The target was a polyketide cyclase/dehydrase from Herpetosiphon: MPIGQVAFVNHCDIAAPRELCFRYISDFTHDPEWWLPVTSSQRICGQGLGAIYEQVASVGVLHFSSLIEITAYHPEQSMAFTITSHGVMHCQVQYDFSDHGGITTFTMSSTISFLPMWIRLIAPIFKGLLIQQVTSHFAILKQQIEMLAAVEA

The starting design was a 90-residue helical minibinder: MEESKKQLELLAELLEELFEVPFEELSKYGSEKQLKEFFKSVYAFLPFLAMFYPDKEEQEPIIKLYEKFKKYEKKYKKKFKKKDKKKEKK

Predicted structure:
Amino acid sequence: MPIGQVAFVNHCDIAAPRELCFRYISDFTHDPEWWLPVTSSQRICGQGLGAIYEQVASVGVLHFSSLIEITAYHPEQSMAFTITSHGVMHCQVQYDFSDHGGITTFTMSSTISFLPMWIRLIAPIFKGLLIQQVTSHFAILKQQIEMLAAVEA
Amino acid sequence: MEESKKQLELLAELLEELFEVPFEELSKYGSEKQLKEFFKSVYAFLPFLAMFYPDKEEQEPIIKLYEKFKKYEKKYKKKFKKKDKKKEKK
């Protein structure tokens, strides 16, 4: 693992069909519904593999802009994408979906590389907090998808 | 009391200390370019970190830290302008 690279895995079990989970999660325009600081998420070109989205997260007067590019796309099974923001960070993310008895296990594997040297040196200090906060967002995601499943059922 | 807010307040205090060391070194021995790059890094990293926290009250310590470093940058821009004028007159 390169110095300053942060890698972690999060998962949650969602009481919904794998197809619904994939359809909702793979469409990044839904991100504001479960990753609440994201205020804007728009597909700017492409569909599926190679699609590009532009996102903005807003925190008070602070704004975080990023581009998402889908780099692997296997409907209902898995996908991969990158997130980049103004030469500060590059993130590679893998989504995996598995079905067990009508419950979908959603797994997010993230690798974050920071370009500024001083951030790279302190990255291990905040890794655990990042993992914790992703888990908090997953609780919202689970609620959103399970409500959709109840309506479609 | 919300544990995530207390954890974030402790993180912001730690980040303030960790940022002040390189800031002091760059302000004493660094170039204007190096200090500008440091501030760019701070301004990119703090919003990135803050977006992981969905509650606005939990985000506040990071916002305050951002504003503190904006004030530091203004102070040092004036300092470098004075330093440049001195060099030109020598």

The site was largely hydrophobic. On one side lay a helical stretch of the target, including Trp118, Ile122, Phe126, Leu130 and His137. On the other lay strands bearing Leu62, Phe64, Met89 and Phe114, with Trp35 in a nearby loop. The binder's second helix spanned the site, flanked by its first and third. All structures and binding effects described here were computed, not observed.

The first variant carried F23I, in the binder's first helix, where Phe23 had no steady contact with the target. Predicted binding improved. Ile23 made no steady contact either, although binder Ser4 gained a hydrogen bond to target Gln133. Any benefit was probably indirect, and this variant became the baseline.

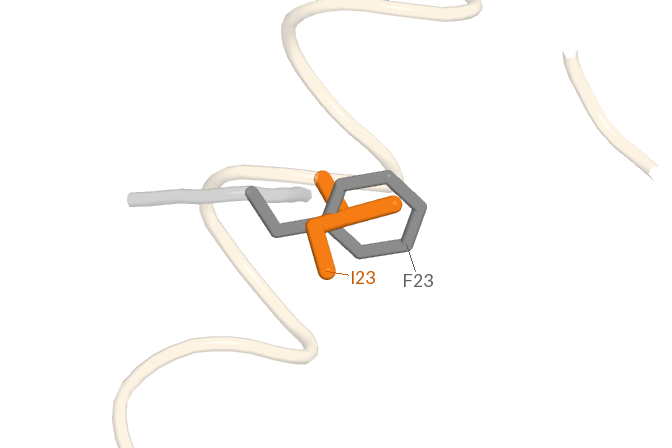
F23I, with the old side chain gray and the new one orange; target residues, blue in these close-ups, are too distant to appear here. Throughout, dashed lines are the polar contacts of just the one model drawn; the description keeps to bonds found in a majority of the models.

V42L and F52N came together in the second helix. Val42 had touched target Trp118, while Phe52 had rested against target Trp35, Leu130, Gln133 and Val134. The pair made a far looser predicted partner and was dropped. Leu42 still touched Trp118, and Asn52 kept a backbone hydrogen bond to His137, but of the ring's packing partners only Leu130 remained. A small polar amide probably filled this greasy pocket poorly, though the swaps were not separated.

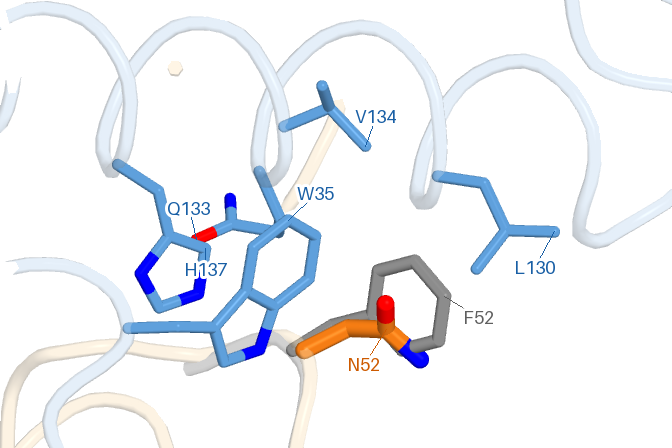
F52N beside target Trp35, Leu130, Gln133, Val134 and His137.

Next came L11K and M51Q. In the first helix, Leu11 had touched target Phe126 and Leu129. In the second, Met51 had contacted target Trp35, Ala57 and Phe64, with a backbone hydrogen bond to Trp35. These swaps left a stronger predicted binder, and both were kept. Lys11 retained the old contacts, added Ile125 and hydrogen-bonded to that residue's backbone. Gln51 added another hydrogen bond to Trp35. Both side chains can lay carbon against a hydrophobic surface while offering a polar tip, so either may have helped.

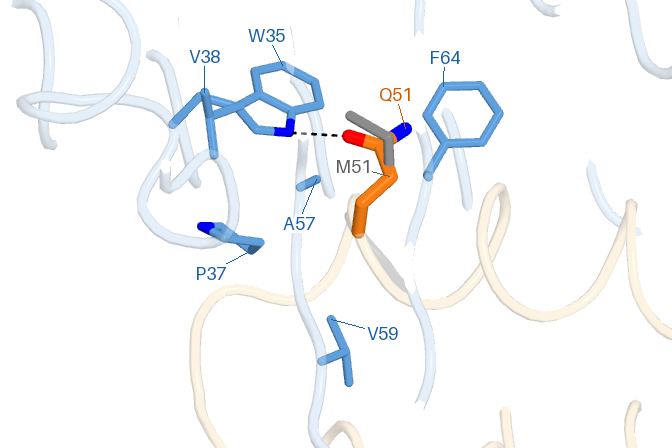
M51Q near target Trp35, Ala57, Val59 and Phe64.

Another variant combined L15M with Y66T. Leu15, in the first helix, had lain against target Ile122 and Phe126, and Tyr66, in the third, against target Val61 and Leu62. Computed binding improved, and both swaps entered the baseline. Met15 kept the same partners, Thr66 only grazed Leu62, and binder Leu8 and Leu18 gained contacts along the target's helical stretch. Flexible methionine may have let the first helix settle more closely, although Y66T could also have contributed.

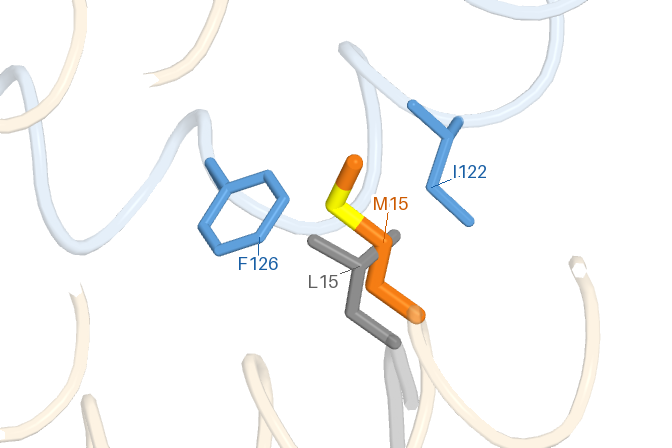
L15M against target Ile122 and Phe126.

M15L then restored leucine at the position facing target Ile122 and Phe126, alongside Y53F in a binder loop, where Tyr53 had touched target Gln133. The target was predicted to find this a much looser partner, so the baseline stood. Phe53 added Leu129, but Leu15 and binder Leu8 both lost Phe126. That suggested a poorer fit for the first helix, though the missing tyrosine hydroxyl might also have mattered.

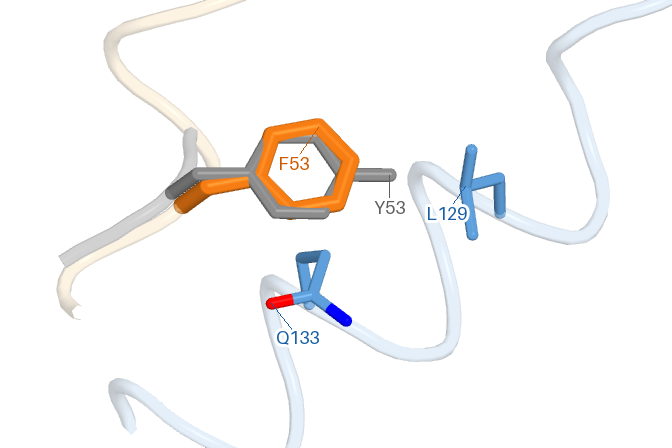
Y53F beside target Leu129 and Gln133.

M15F changed only the methionine lying on target Ile122 and Phe126. It left a far weaker predicted binder and was discarded. Phe15 touched the same residues, so the contacts did not explain the loss. Perhaps a rigid ring could not adapt to the space as methionine did.

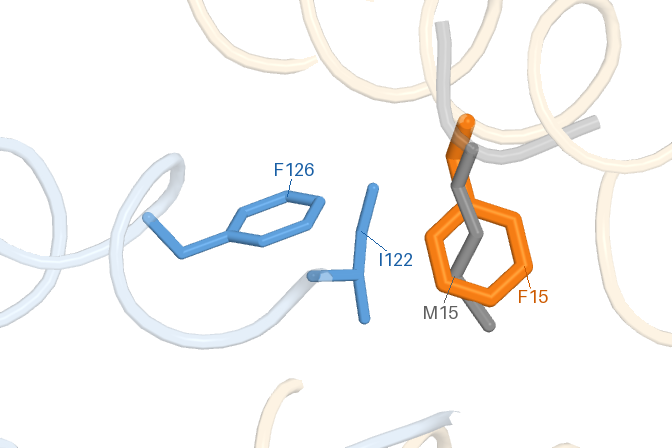
M15F against target Ile122 and Phe126.

F48M altered the second helix, where Phe48 had nestled among target Phe64, Met89, Ile112 and Phe114. Predicted binding suffered, and phenylalanine stayed. Met48 no longer reached Ile112, and binder Gln51 lost packing against Trp35 and Phe64. This aromatic pocket seemed to prefer a broad ring to a slender chain.

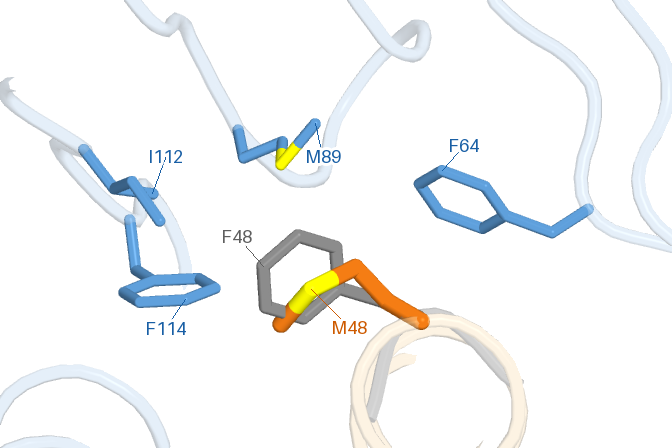
F48M among target Phe64, Met89, Ile112 and Phe114.

F19V and P47A were tried together. Phe19, in the first helix, had touched target Trp118, Ile119 and Ile122, and Pro47, in the second, target Leu62 and Phe64. The modelled result was an essentially unchanged partner, and neither swap was adopted. Val19 held only Trp118, while Ala47 kept both of proline's contacts. New Trp118 contacts from binder Met15 and Ser41 may have offset the losses, or the two swaps may have cancelled out.

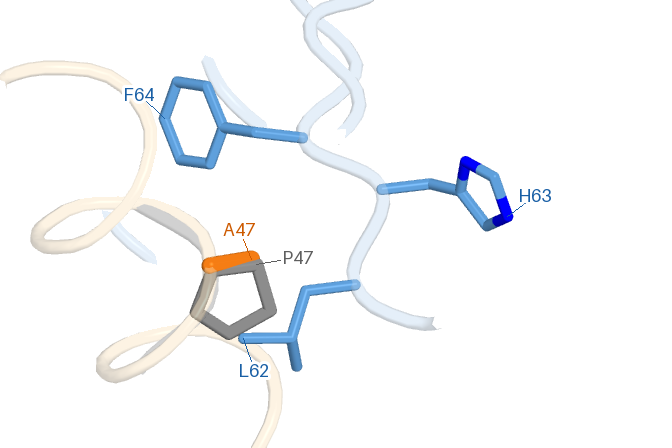
P47A near target Leu62, His63 and Phe64.

M15I and P22V both lay in the first helix, where Met15 had touched target Ile122 and Phe126, and Pro22 target Trp118. They left a much weaker predicted binder and were rejected. Both new residues kept those partners, but binder Leu8 lost Phe126 and Leu18 lost Ile122. Side chains that branch close to the backbone may have disturbed how the helix sat, with either swap possibly responsible.

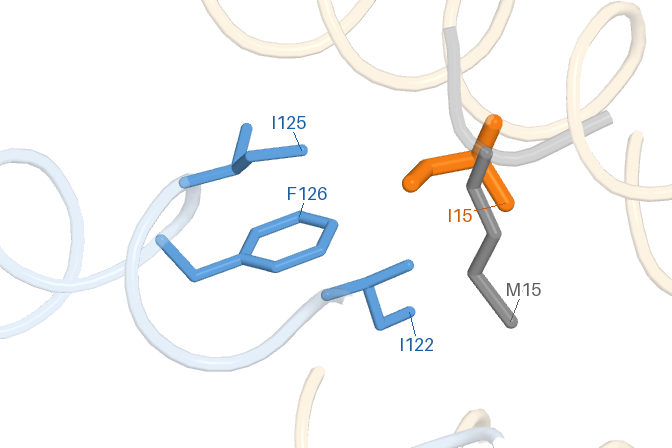
M15I beside target Ile122, Ile125 and Phe126.

P22N was paired with F45W. Pro22 had leaned on target Trp118, and Phe45, in the second helix, on target Phe114, Ile119, Ala123 and Phe126. Computed binding suffered badly, and the baseline was retained. Asn22 scarcely reached Trp118, while Trp45 kept the same neighbours. The larger ring may have crowded its pocket, or asparagine may have been a poor cover for the target's tryptophan.

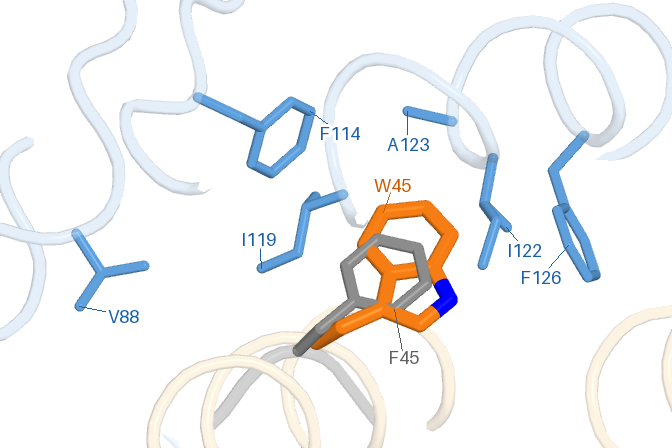
F45W among target Val88, Phe114, Ile119, Ile122, Ala123 and Phe126.

K11E and E58V followed. Lys11 had lain along target Ile125, Phe126 and Leu129, while Glu58, in the third helix, had only brushed target Gln133. This made a far looser predicted partner, and neither swap was kept. Glu11 lost Ile125, binder Leu8 lost its contacts with Phe126 and Leu129, and Val58 found no steady partner. Shorter, negatively charged glutamate probably suited this hydrophobic edge less well, though E58V might have shared the cost.

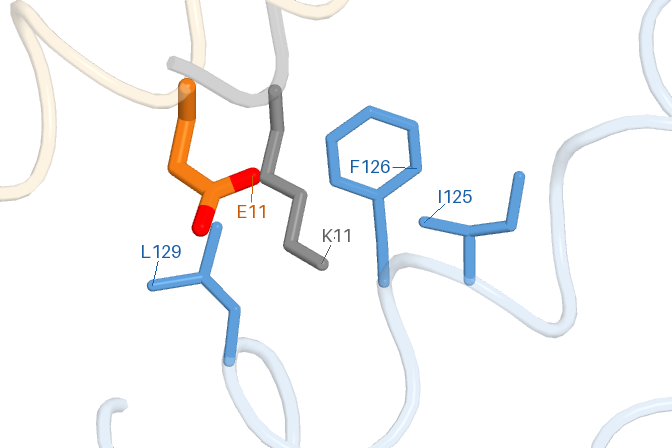
K11E beside target Ile125, Phe126 and Leu129.

S41M enlarged a second-helix serine that had touched target Pro116. The swap left a far weaker predicted binder and was set aside. Met41 added Trp118 and Ile119, yet binder Phe45 lost Ala123. The extra bulk may have wedged the surfaces apart, a reminder that more contacts need not mean a better fit.

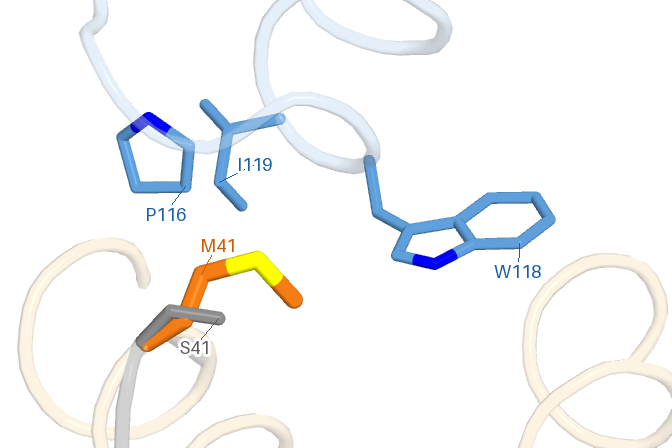
S41M near target Pro116, Trp118 and Ile119.

F38W and F48V changed two rings in the second helix. Phe38 had touched target Trp118, and Phe48 had occupied the pocket of target Phe64, Met89, Ile112 and Phe114. Predicted binding suffered severely, so the baseline held. The complex could not be modelled with confidence, leaving no reliable contacts to interpret. An underfilled pocket at position 48 would agree with the F48M result, but Trp38 could not be ruled out.

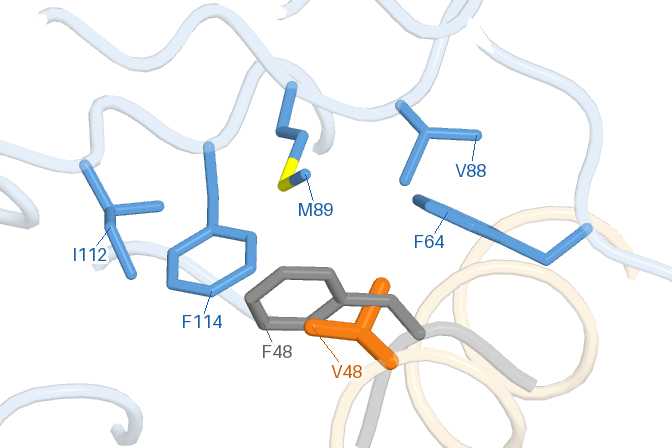
F48V with target Phe64, Val88, Met89, Ile112 and Phe114.

P47A returned, now with P54L. Pro47 had contacted target Leu62 and Phe64, while Pro54, in the binder's loop, had only skimmed target Pro37 and Gln133. The target was predicted to find this a tighter partner, and it became the baseline. Ala47 kept the same contacts, whereas Leu54 reached Leu36, Ser136, His137 and Ile140. Leucine plausibly filled a patch that proline had left mostly uncovered, although neither swap was tested alone.

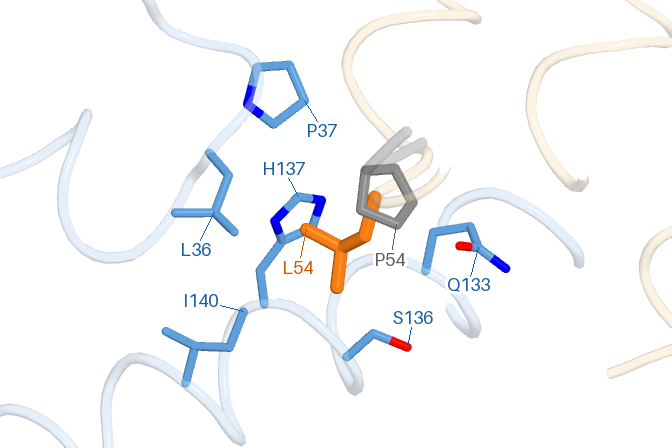
P54L among target Leu36, Pro37, Gln133, Ser136, His137 and Ile140.

A44D was combined with F48M in the second helix. Ala44 had touched target Val88, and Phe48 now contacted target Leu130 as well as its earlier pocket. The swaps left a much weaker predicted binder and were not kept. Asp44 still touched Val88, but Met48 retained only Phe64 and Phe114. Losing the ring had been costly before, and placing a charge against valine may have added a penalty.

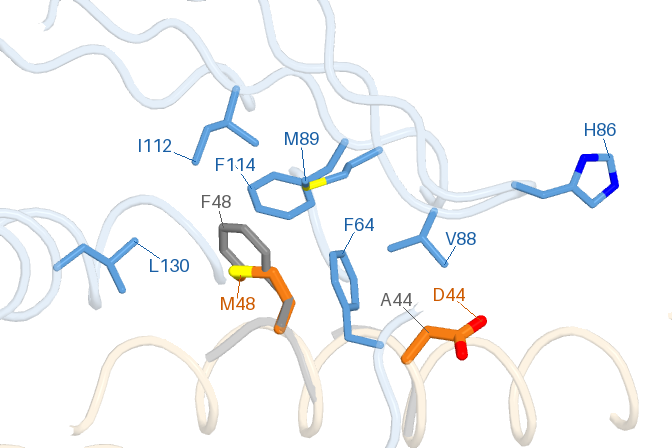
F48M and A44D near target Phe64, Val88, Met89, Ile112, Phe114 and Leu130.

The best design carried L11K, L15M, F23I, P47A, M51Q, P54L and Y66T. It had a confidently modelled interface and was predicted to bind far better than the start: MEESKKQLELKAELMEELFEVPIEELSKYGSEKQLKEFFKSVYAFLAFLAQFYLDKEEQEPIIKLTEKFKKYEKKYKKKFKKKDKKKEKK

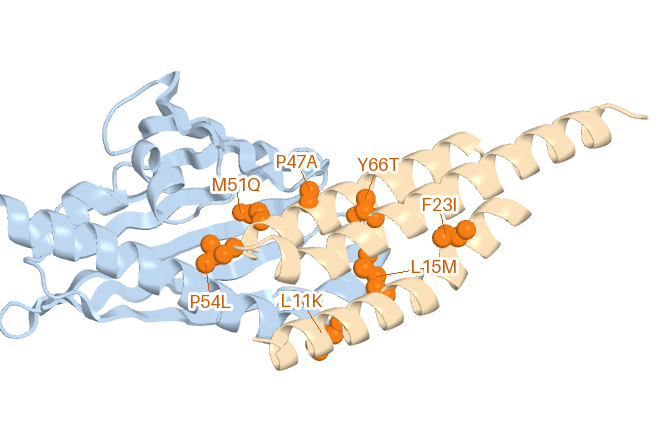
The final complex, with the target pale blue, the binder pale orange and the changed side chains as orange spheres.

For this target, the predictions favored a core of phenylalanines on the binder's second helix: position 45 against target Phe114 and Phe126, position 48 by Phe64 and Met89, and position 52 between Trp35 and Leu130. On the first helix, they favored flexible methionine at 15, facing Ile122 and Phe126. The evidence was clearest at 15 and 48, where single swaps were tested. Support from paired swaps pointed to long, polar-tipped side chains at 11 and 51, able to hydrogen-bond to the target's Ile125 backbone and Trp35, and to leucine at 54, reaching Leu36 and Ile140. The predictions argued against bulk at 41, a ring at 15 and loss of the ring at 48. More tentatively, they disfavored branched residues at 15, tryptophan at 45, a small polar residue at 52, and acidic side chains at 11 or 44.